Q: What is the target, and where does the binder sit?

A: The target is oxygen regulatory protein NreC from Amycolatopsis sp. CA-230715, possibly a single domain of it. The site is a short hydrophobic strand bordered by helices and loops. Every structure and binding effect described here is computed, not measured.

Q: Here is the target sequence: MLRVVVVDDDASIRSGLERALTAAGDIEVVATATGAKAIDVVALHRPDVVLLDQSGFTVLRELRREAPRTKVAMLTASGGDAVATALRAGAAGVVLTDTAPEQLAQLVRTVAAGGVVLPPRSVRGRRVW

And here is the starting 85-residue minibinder: PREVKYKVFKQGDYPVFKMYLEGKPAIVEATSKEEVAELVKLAVEHLFGEEAKKYRVVLVMTENEEYEPGDPVDESDGEVVILEF

This is the structural model for those sequences.
Amino acid sequence: MLRVVVVDDDASIRSGLERALTAAGDIEVVATATGAKAIDVVALHRPDVVLLDQSGFTVLRELRREAPRTKVAMLTASGGDAVATALRAGAAGVVLTDTAPEQLAQLVRTVAAGGVVLPPRSVRGRRVW
Amino acid sequence: PREVKYKVFKQGDYPVFKMYLEGKPAIVEATSKEEVAELVKLAVEHLFGEEAKKYRVVLVMTENEEYEPGDPVDESDGEVVILEF
Repeated sequence: MLRVVVVDDDASIRSGLERALTAAGDIEVVATATGAKAIDVVALHRPDVVLLDQSGFTVLRELRREAPRTKVAMLTASGGDAVATALRAGAAGVVLTDTAPEQLAQLVRTVAAGGVVLPPRSVRGRRVW
Repeated sequence: PREVKYKVFKQGDYPVFKMYLEGKPAIVEATSKEEVAELVKLAVEHLFGEEAKKYRVVLVMTENEEYEPGDPVDESDGEVVILEF
């Protein structure tokens, strides 16, 4: 059972991601939090993965210092000019908030295994190739 | 450098590429062949840092949706993109 904390200041996003992740069956959302509470919640629950919104790279850096075994992936509503920045700050990648539940579960499993997940640069387009 | 070959194929509305290099997984989601190549390069550089120089990654970009996992990778099956680090 992979243990996840969702950090986002928007309650609708926290609830939606919790529902999507719980549907996987092998993933438990052990808590959700705002950015202001993220460090305390992660210290209490010691999750495998944190999904962290744009609350800021300050929170990411603090998590990397205080909970170095916990993997962090950033959440965004848009694709990725920020991907290189997130990786340099120590994130395992970037996940789109509207990712379908089955794909979201696969991204979380990849992050938990020490891997990297990278989104398209733009919102998913109609063309593939 | 050690050469590693992967087929890249369409899955649904855009390519989703999943790879394992030296036991490290990566998932790359892209909307074009060029974007796949860019993101795979970034993933390998991130996972391996300076050690990425040990690898030469060959991507074979196929429009054939009939790819089977485990099939041999043949460079004649599609457009070849070579990534060096």

How do they meet?

A: The binder's third strand pairs with the target's strand, with P25, I27 and E29 making backbone hydrogen bonds to target V116 and L118. Alongside, L39, L42, H46 and L47 of the binder's first helix cover a patch around target L87, V116 and L118.

Q: What does the variant K18L/L42F do to the binder?

A: K18, in the second strand, grazes target Q106, while L42 rests on target L87 and L118. Computed binding goes down. F42 keeps those partners and adds target W129, and binder L39 reaches target R121, so the contacts do not explain the drop.

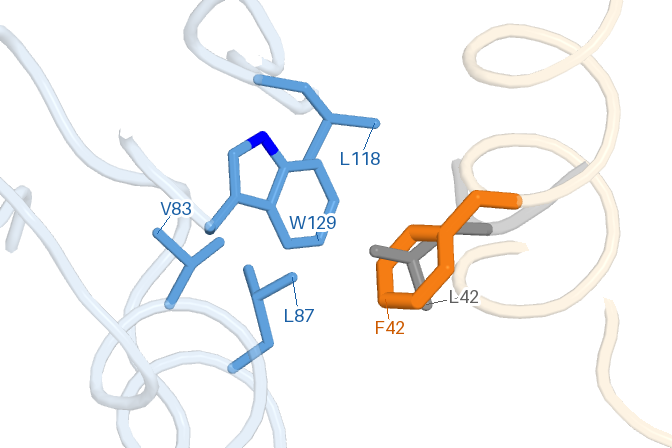
L42F, with the old side chain gray, the new one orange, and target V83, L87, L118 and W129 blue. Here and below, any dashes link polar atoms that lie close in one sampled model; the text follows the consensus of the predictions, so the two can differ.

Q: What about E29P/L42K?

A: Besides its backbone bond, E29 hydrogen-bonds to target Q103 and lies against P120; L42 covers the hydrophobic patch. The pair is predicted to be very harmful, with no reliable bound arrangement. Proline lacks the backbone NH used in strand pairing, and lysine brings charge to a nonpolar surface, so either could be responsible.

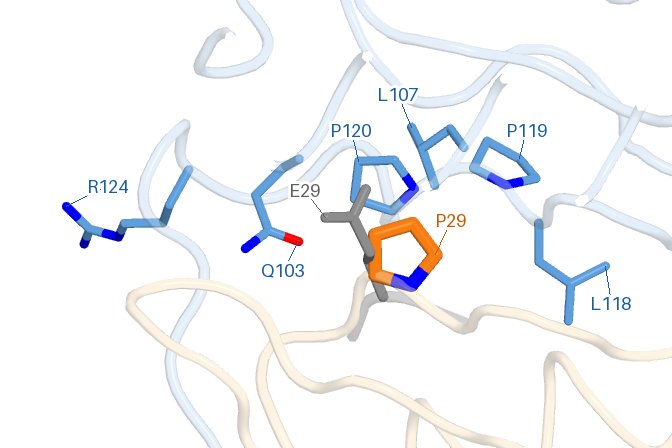
E29P near target Q103, L118 and P120.

Q: And K18Q/P25Y?

A: K18 brushes target Q106, and P25 sits against target T110 and G115. Computed binding goes down. Y25 keeps the backbone bond but loses G115, perhaps fitting less snugly than compact proline, though K18Q may contribute.

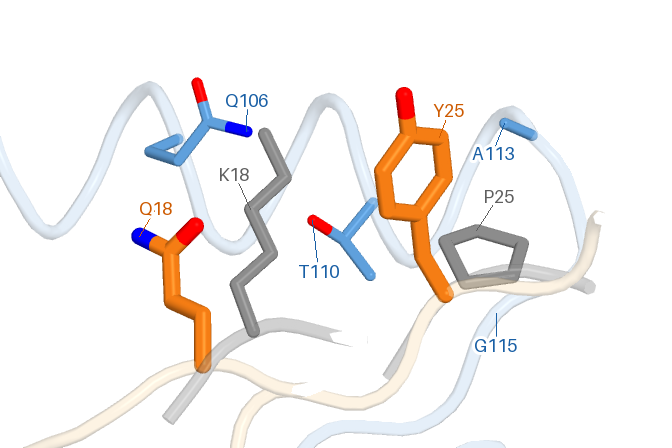
P25Y and K18Q with target Q106, T110, A113 and G115.

Q: How does E29Q/T31V fare?

A: E29 contacts target Q103, L118 and P120, while loop residue T31 skims the target's tail, including P120 and S122. Computed binding goes up, and this variant replaces the start as the current lead. Q29 keeps L118 and P120 but lets go of Q103, and V31 remains in light contact. Removing a charge or a hydroxyl may make this edge easier to bury, but neither swap is isolated.

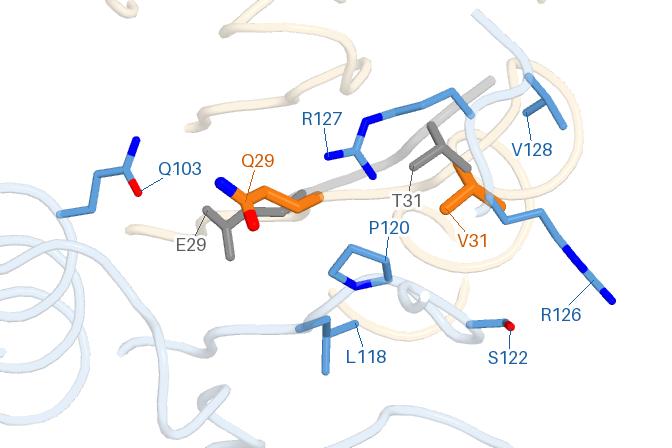
E29Q and T31V among target Q103, L118, P120 and S122.

Q: What happens with K10F/P25Y?

A: In the current lead, first-strand K10 leans on target W129, and P25 on target T110, A113 and G115. Computed binding goes down sharply. F10 has no lasting contact, Y25 loses A113 and G115, and binder V28 leaves target L118. Tyrosine again looks a poor fit, although it is not changed alone.

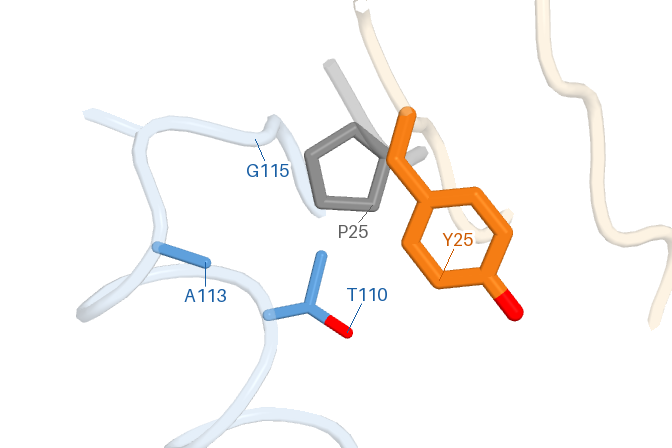
P25Y beside target T110, A113 and G115.

Q: What about A26K?

A: A26, in the pairing strand, only grazes target T110 and V116. The swap is predicted to be very harmful, and the binder cannot be placed with confidence. A long, charged side chain may crowd the paired strands or disturb the binder's fold.

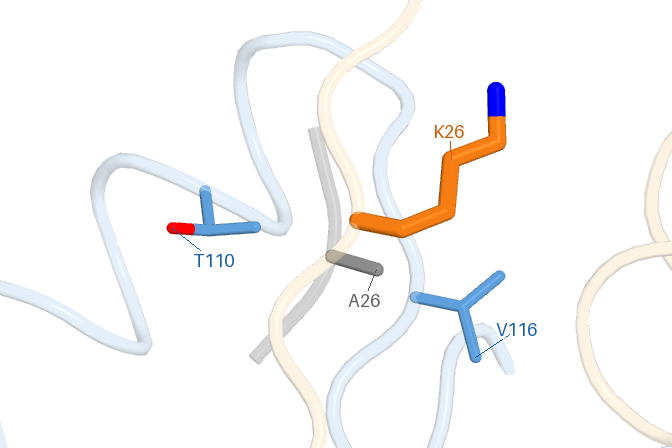
A26K near target T110 and V116.

Q: And K10E?

A: K10 rests on target W129. Reversing its charge is predicted to be harmless, and the current lead stays. E10 makes no persistent contact, suggesting that this link to W129 is dispensable.

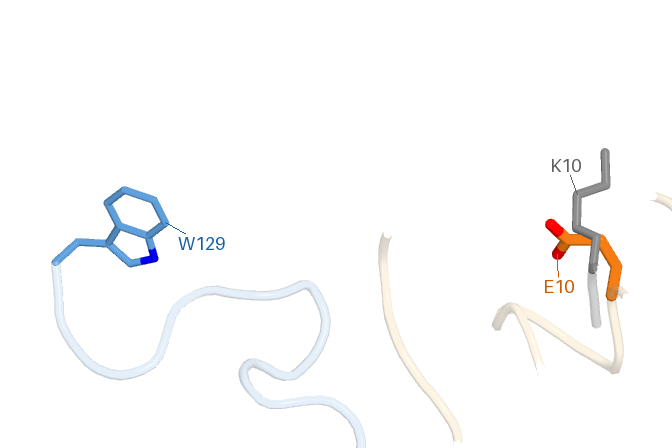
K10E with target W129.

Q: What does Q11N do?

A: Q11, in the first strand, lightly touches target Q103. Computed binding goes down. The shorter N11 does likewise, so the contacts leave this unexplained.

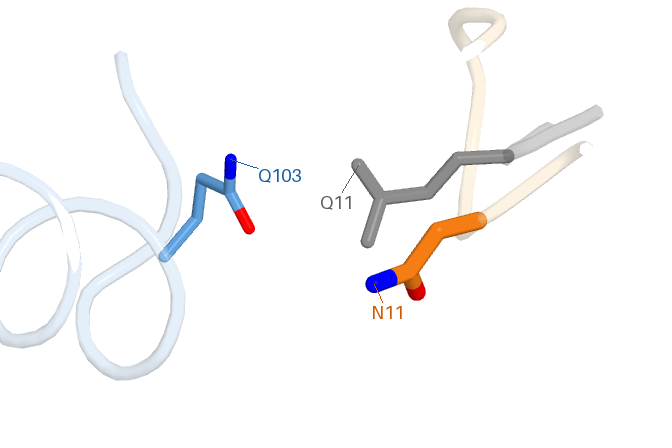
Q11N beside target Q103.

Q: How about I27N/E63Y?

A: I27 nestles against target Q106, L107 and T110 while its backbone bonds to V116 and L118. Loop residue E63 has no regular partner. Computed binding goes down steeply, and no dependable complex emerges. Losing isoleucine's hydrophobic packing is the likelier cause, though E63Y cannot be excluded.

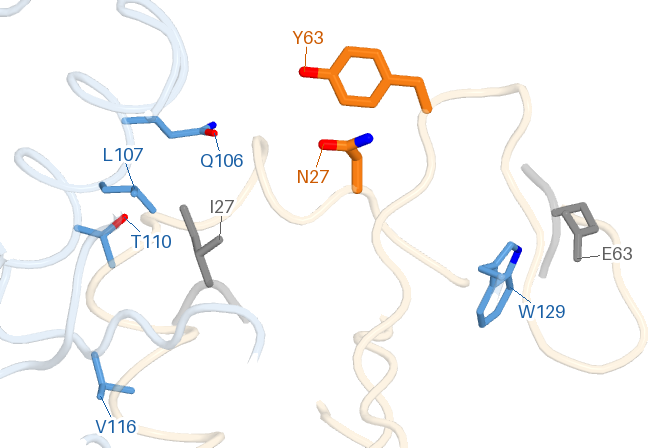
I27N and E63Y laid onto the earlier design's pose, with target Q106, L107, T110, V116 and W129.

Q: What comes of P15L?

A: P15, in the second strand, lies against target W129. The swap is predicted to be helpful and joins the current lead. L15 has no stable target contact, so the benefit may be indirect: leucine generally suits a strand better than proline does.

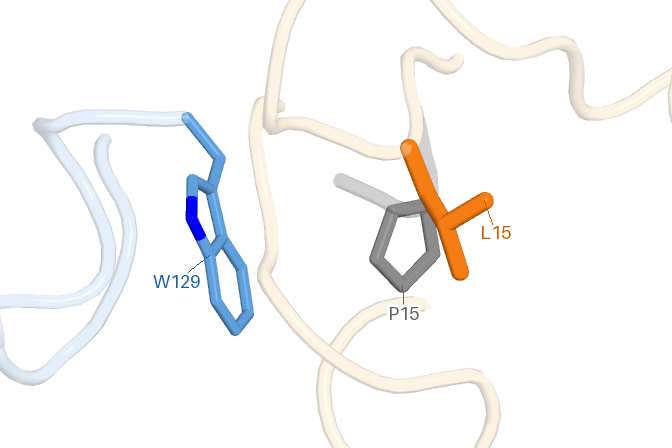
P15L near target W129.

Q: And I27H?

A: I27 links the target's strand to its helix at Q106, L107 and T110. Histidine is predicted to be very harmful, leaving the binder's placement uncertain. This lone swap suggests that the spot needs a branched, nonpolar side chain rather than a polar ring.

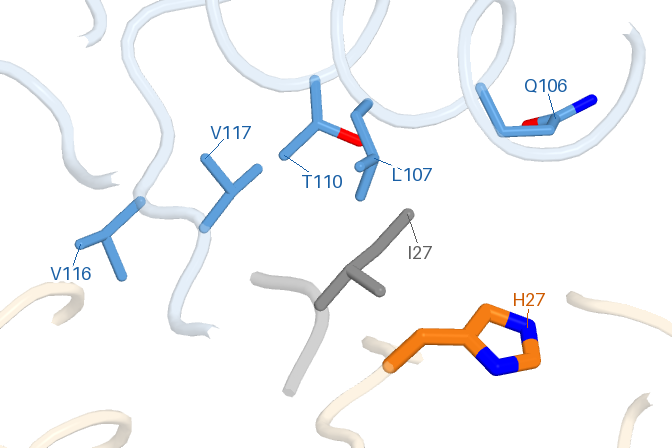
I27H overlaid on the earlier design's pose, with target Q106, L107, T110 and V116.

Q: What about L42W/A43G?

A: L42 sits on target L87 and L118, and its helix neighbour A43 brushes target V116 and L118. Computed binding goes far down, with no trustworthy arrangement. Tryptophan may be too bulky, glycine may loosen the helix, or both.

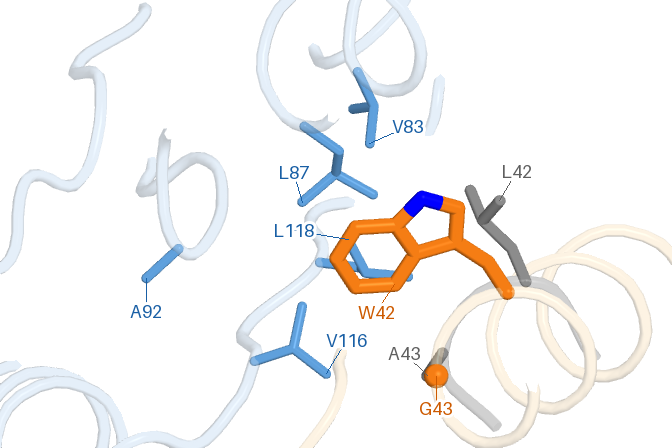
L42W and A43G laid onto the earlier design's pose, with target V83, L87, V116 and L118.

Q: How does K18Y/L42H compare?

A: K18 skims target Q106, and L42 contacts target L87 and L118. The pair is predicted to be harmful. Y18 gains a hydrogen bond to target Q103, while H42 trades L87 for target W129. The lost hydrophobic packing may outweigh the new bond.

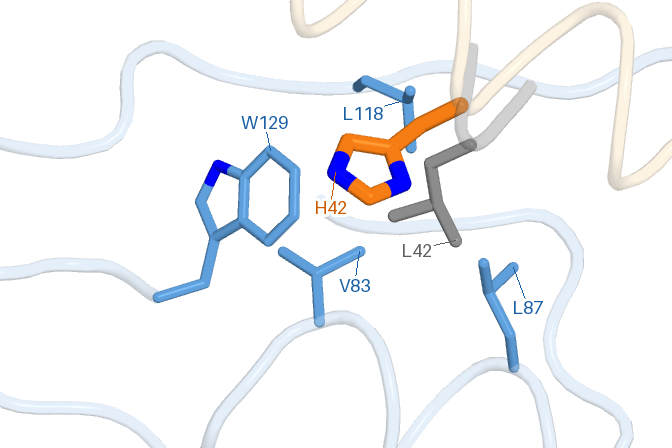
L42H among target V83, L87, L118 and W129.

Q: And A30G?

A: A30, in the third strand, just reaches target P120. Computed binding holds about level, and the swap is not kept. G30 makes the same light contact, so the methyl group probably adds little.

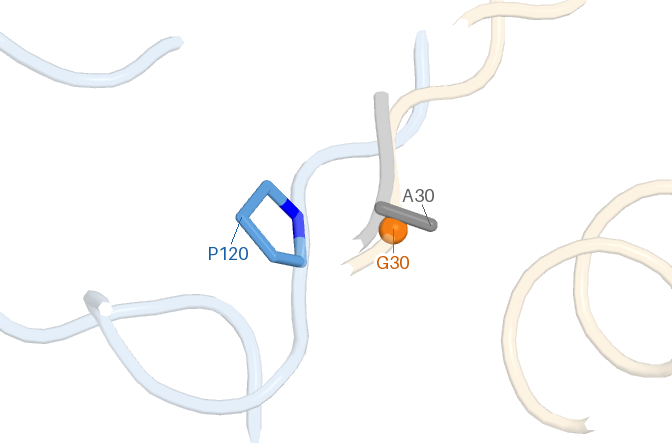
A30G beside target P120.

Q: What does I27S/E38L do?

A: I27 presses on target Q106, L107 and T110, and E38, in the first helix, forms a salt bridge with target R121. Computed binding goes down sharply, without a convincing complex. Small, polar serine probably cannot replace isoleucine, in line with the other swaps there, though E38L may contribute.

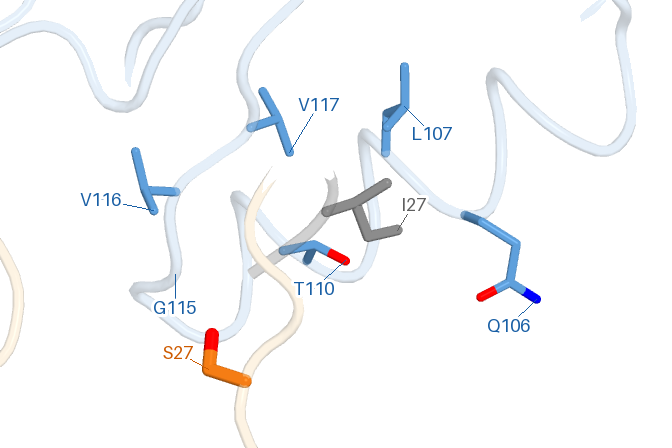
I27S overlaid on the earlier design's pose, with target Q106, L107, T110 and V116.

Q: What about Q29L?

A: Q29 bonds through its backbone to target L118 and rests on P120. Leucine is predicted to be very harmful, and the binder finds no reliable position. Since glutamate and glutamine both support the complex, this spot may need a polar side chain.

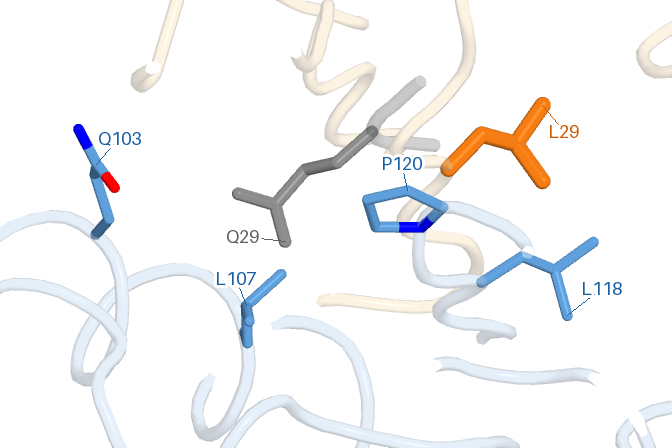
Q29L laid onto the earlier design's pose, with target Q103, L107, L118 and P120.

Q: How does Q11R/E45R fare?

A: Q11 now lies against target Q103, while E45, in the first helix, has no consistent target contact. Computed binding goes up, making this the current lead. R11 keeps Q103 and R45 gains no partner, so the contacts give no clear reason. The added positive charge might matter, but neither swap can be credited alone.

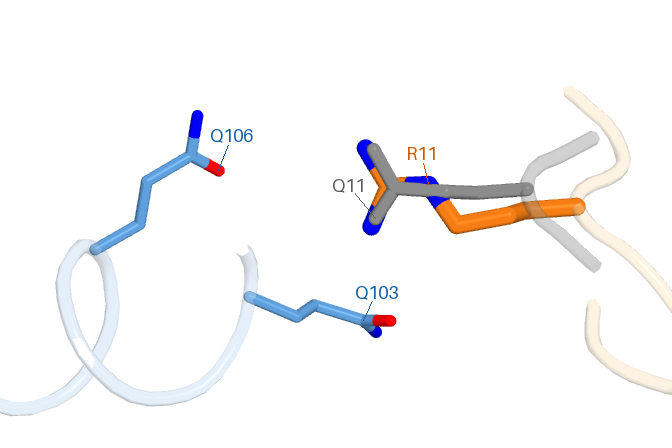
Q11R with target Q103 and Q106.

Q: And V31L/E38D?

A: V31 grazes target P120 and S122, and E38 pairs with target R121. Computed binding is essentially unchanged, so the current lead stands. L31 settles against target P120 and R124, while the shorter D38 loses the salt bridge. The effects may cancel, or both may be small.

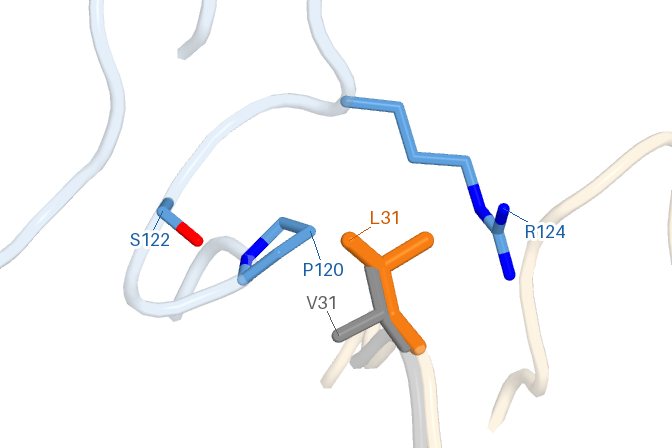
V31L near target P120, S122 and R124.

Q: Which design comes out best overall?

A: The one carrying Q11R/P15L/E29Q/T31V/E45R, with a confidently modelled interface and computed binding far above the start. Its sequence is: PREVKYKVFKRGDYLVFKMYLEGKPAIVQAVSKEEVAELVKLAVRHLFGEEAKKYRVVLVMTENEEYEPGDPVDESDGEVVILEF

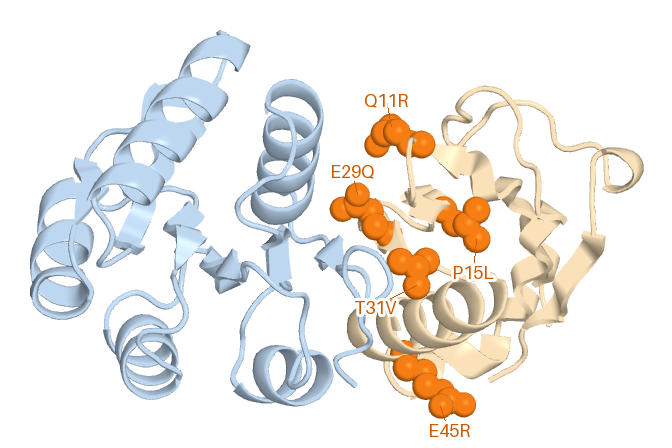
The whole final complex, with the target pale blue, the binder pale orange, and side chains that differ from the start as orange spheres.

Q: What does this target want from a binder?

A: The predictions favor a strand paired with target V116 and L118, with compact proline at binder position 25, small alanine at 26, hydrophobic isoleucine at 27 and polar glutamine at 29. Beside it, they favor a helix laying L39, L42, H46 and L47 over the target's hydrophobic patch. Beyond that core, they favor leucine at 15, valine at 31 together with Q29, and arginines at 11 and 45 as a pair. Contact with target W129 appears optional, and the salt bridge to target R121 can be spared, at least alongside V31L.

They disfavor lysine at binder position 26, polar residues at 27, leucine at 29 and asparagine at 11. Tyrosine at 25, proline at 29, and aromatic or charged replacements for L42 also look best avoided, though that evidence comes only from paired swaps.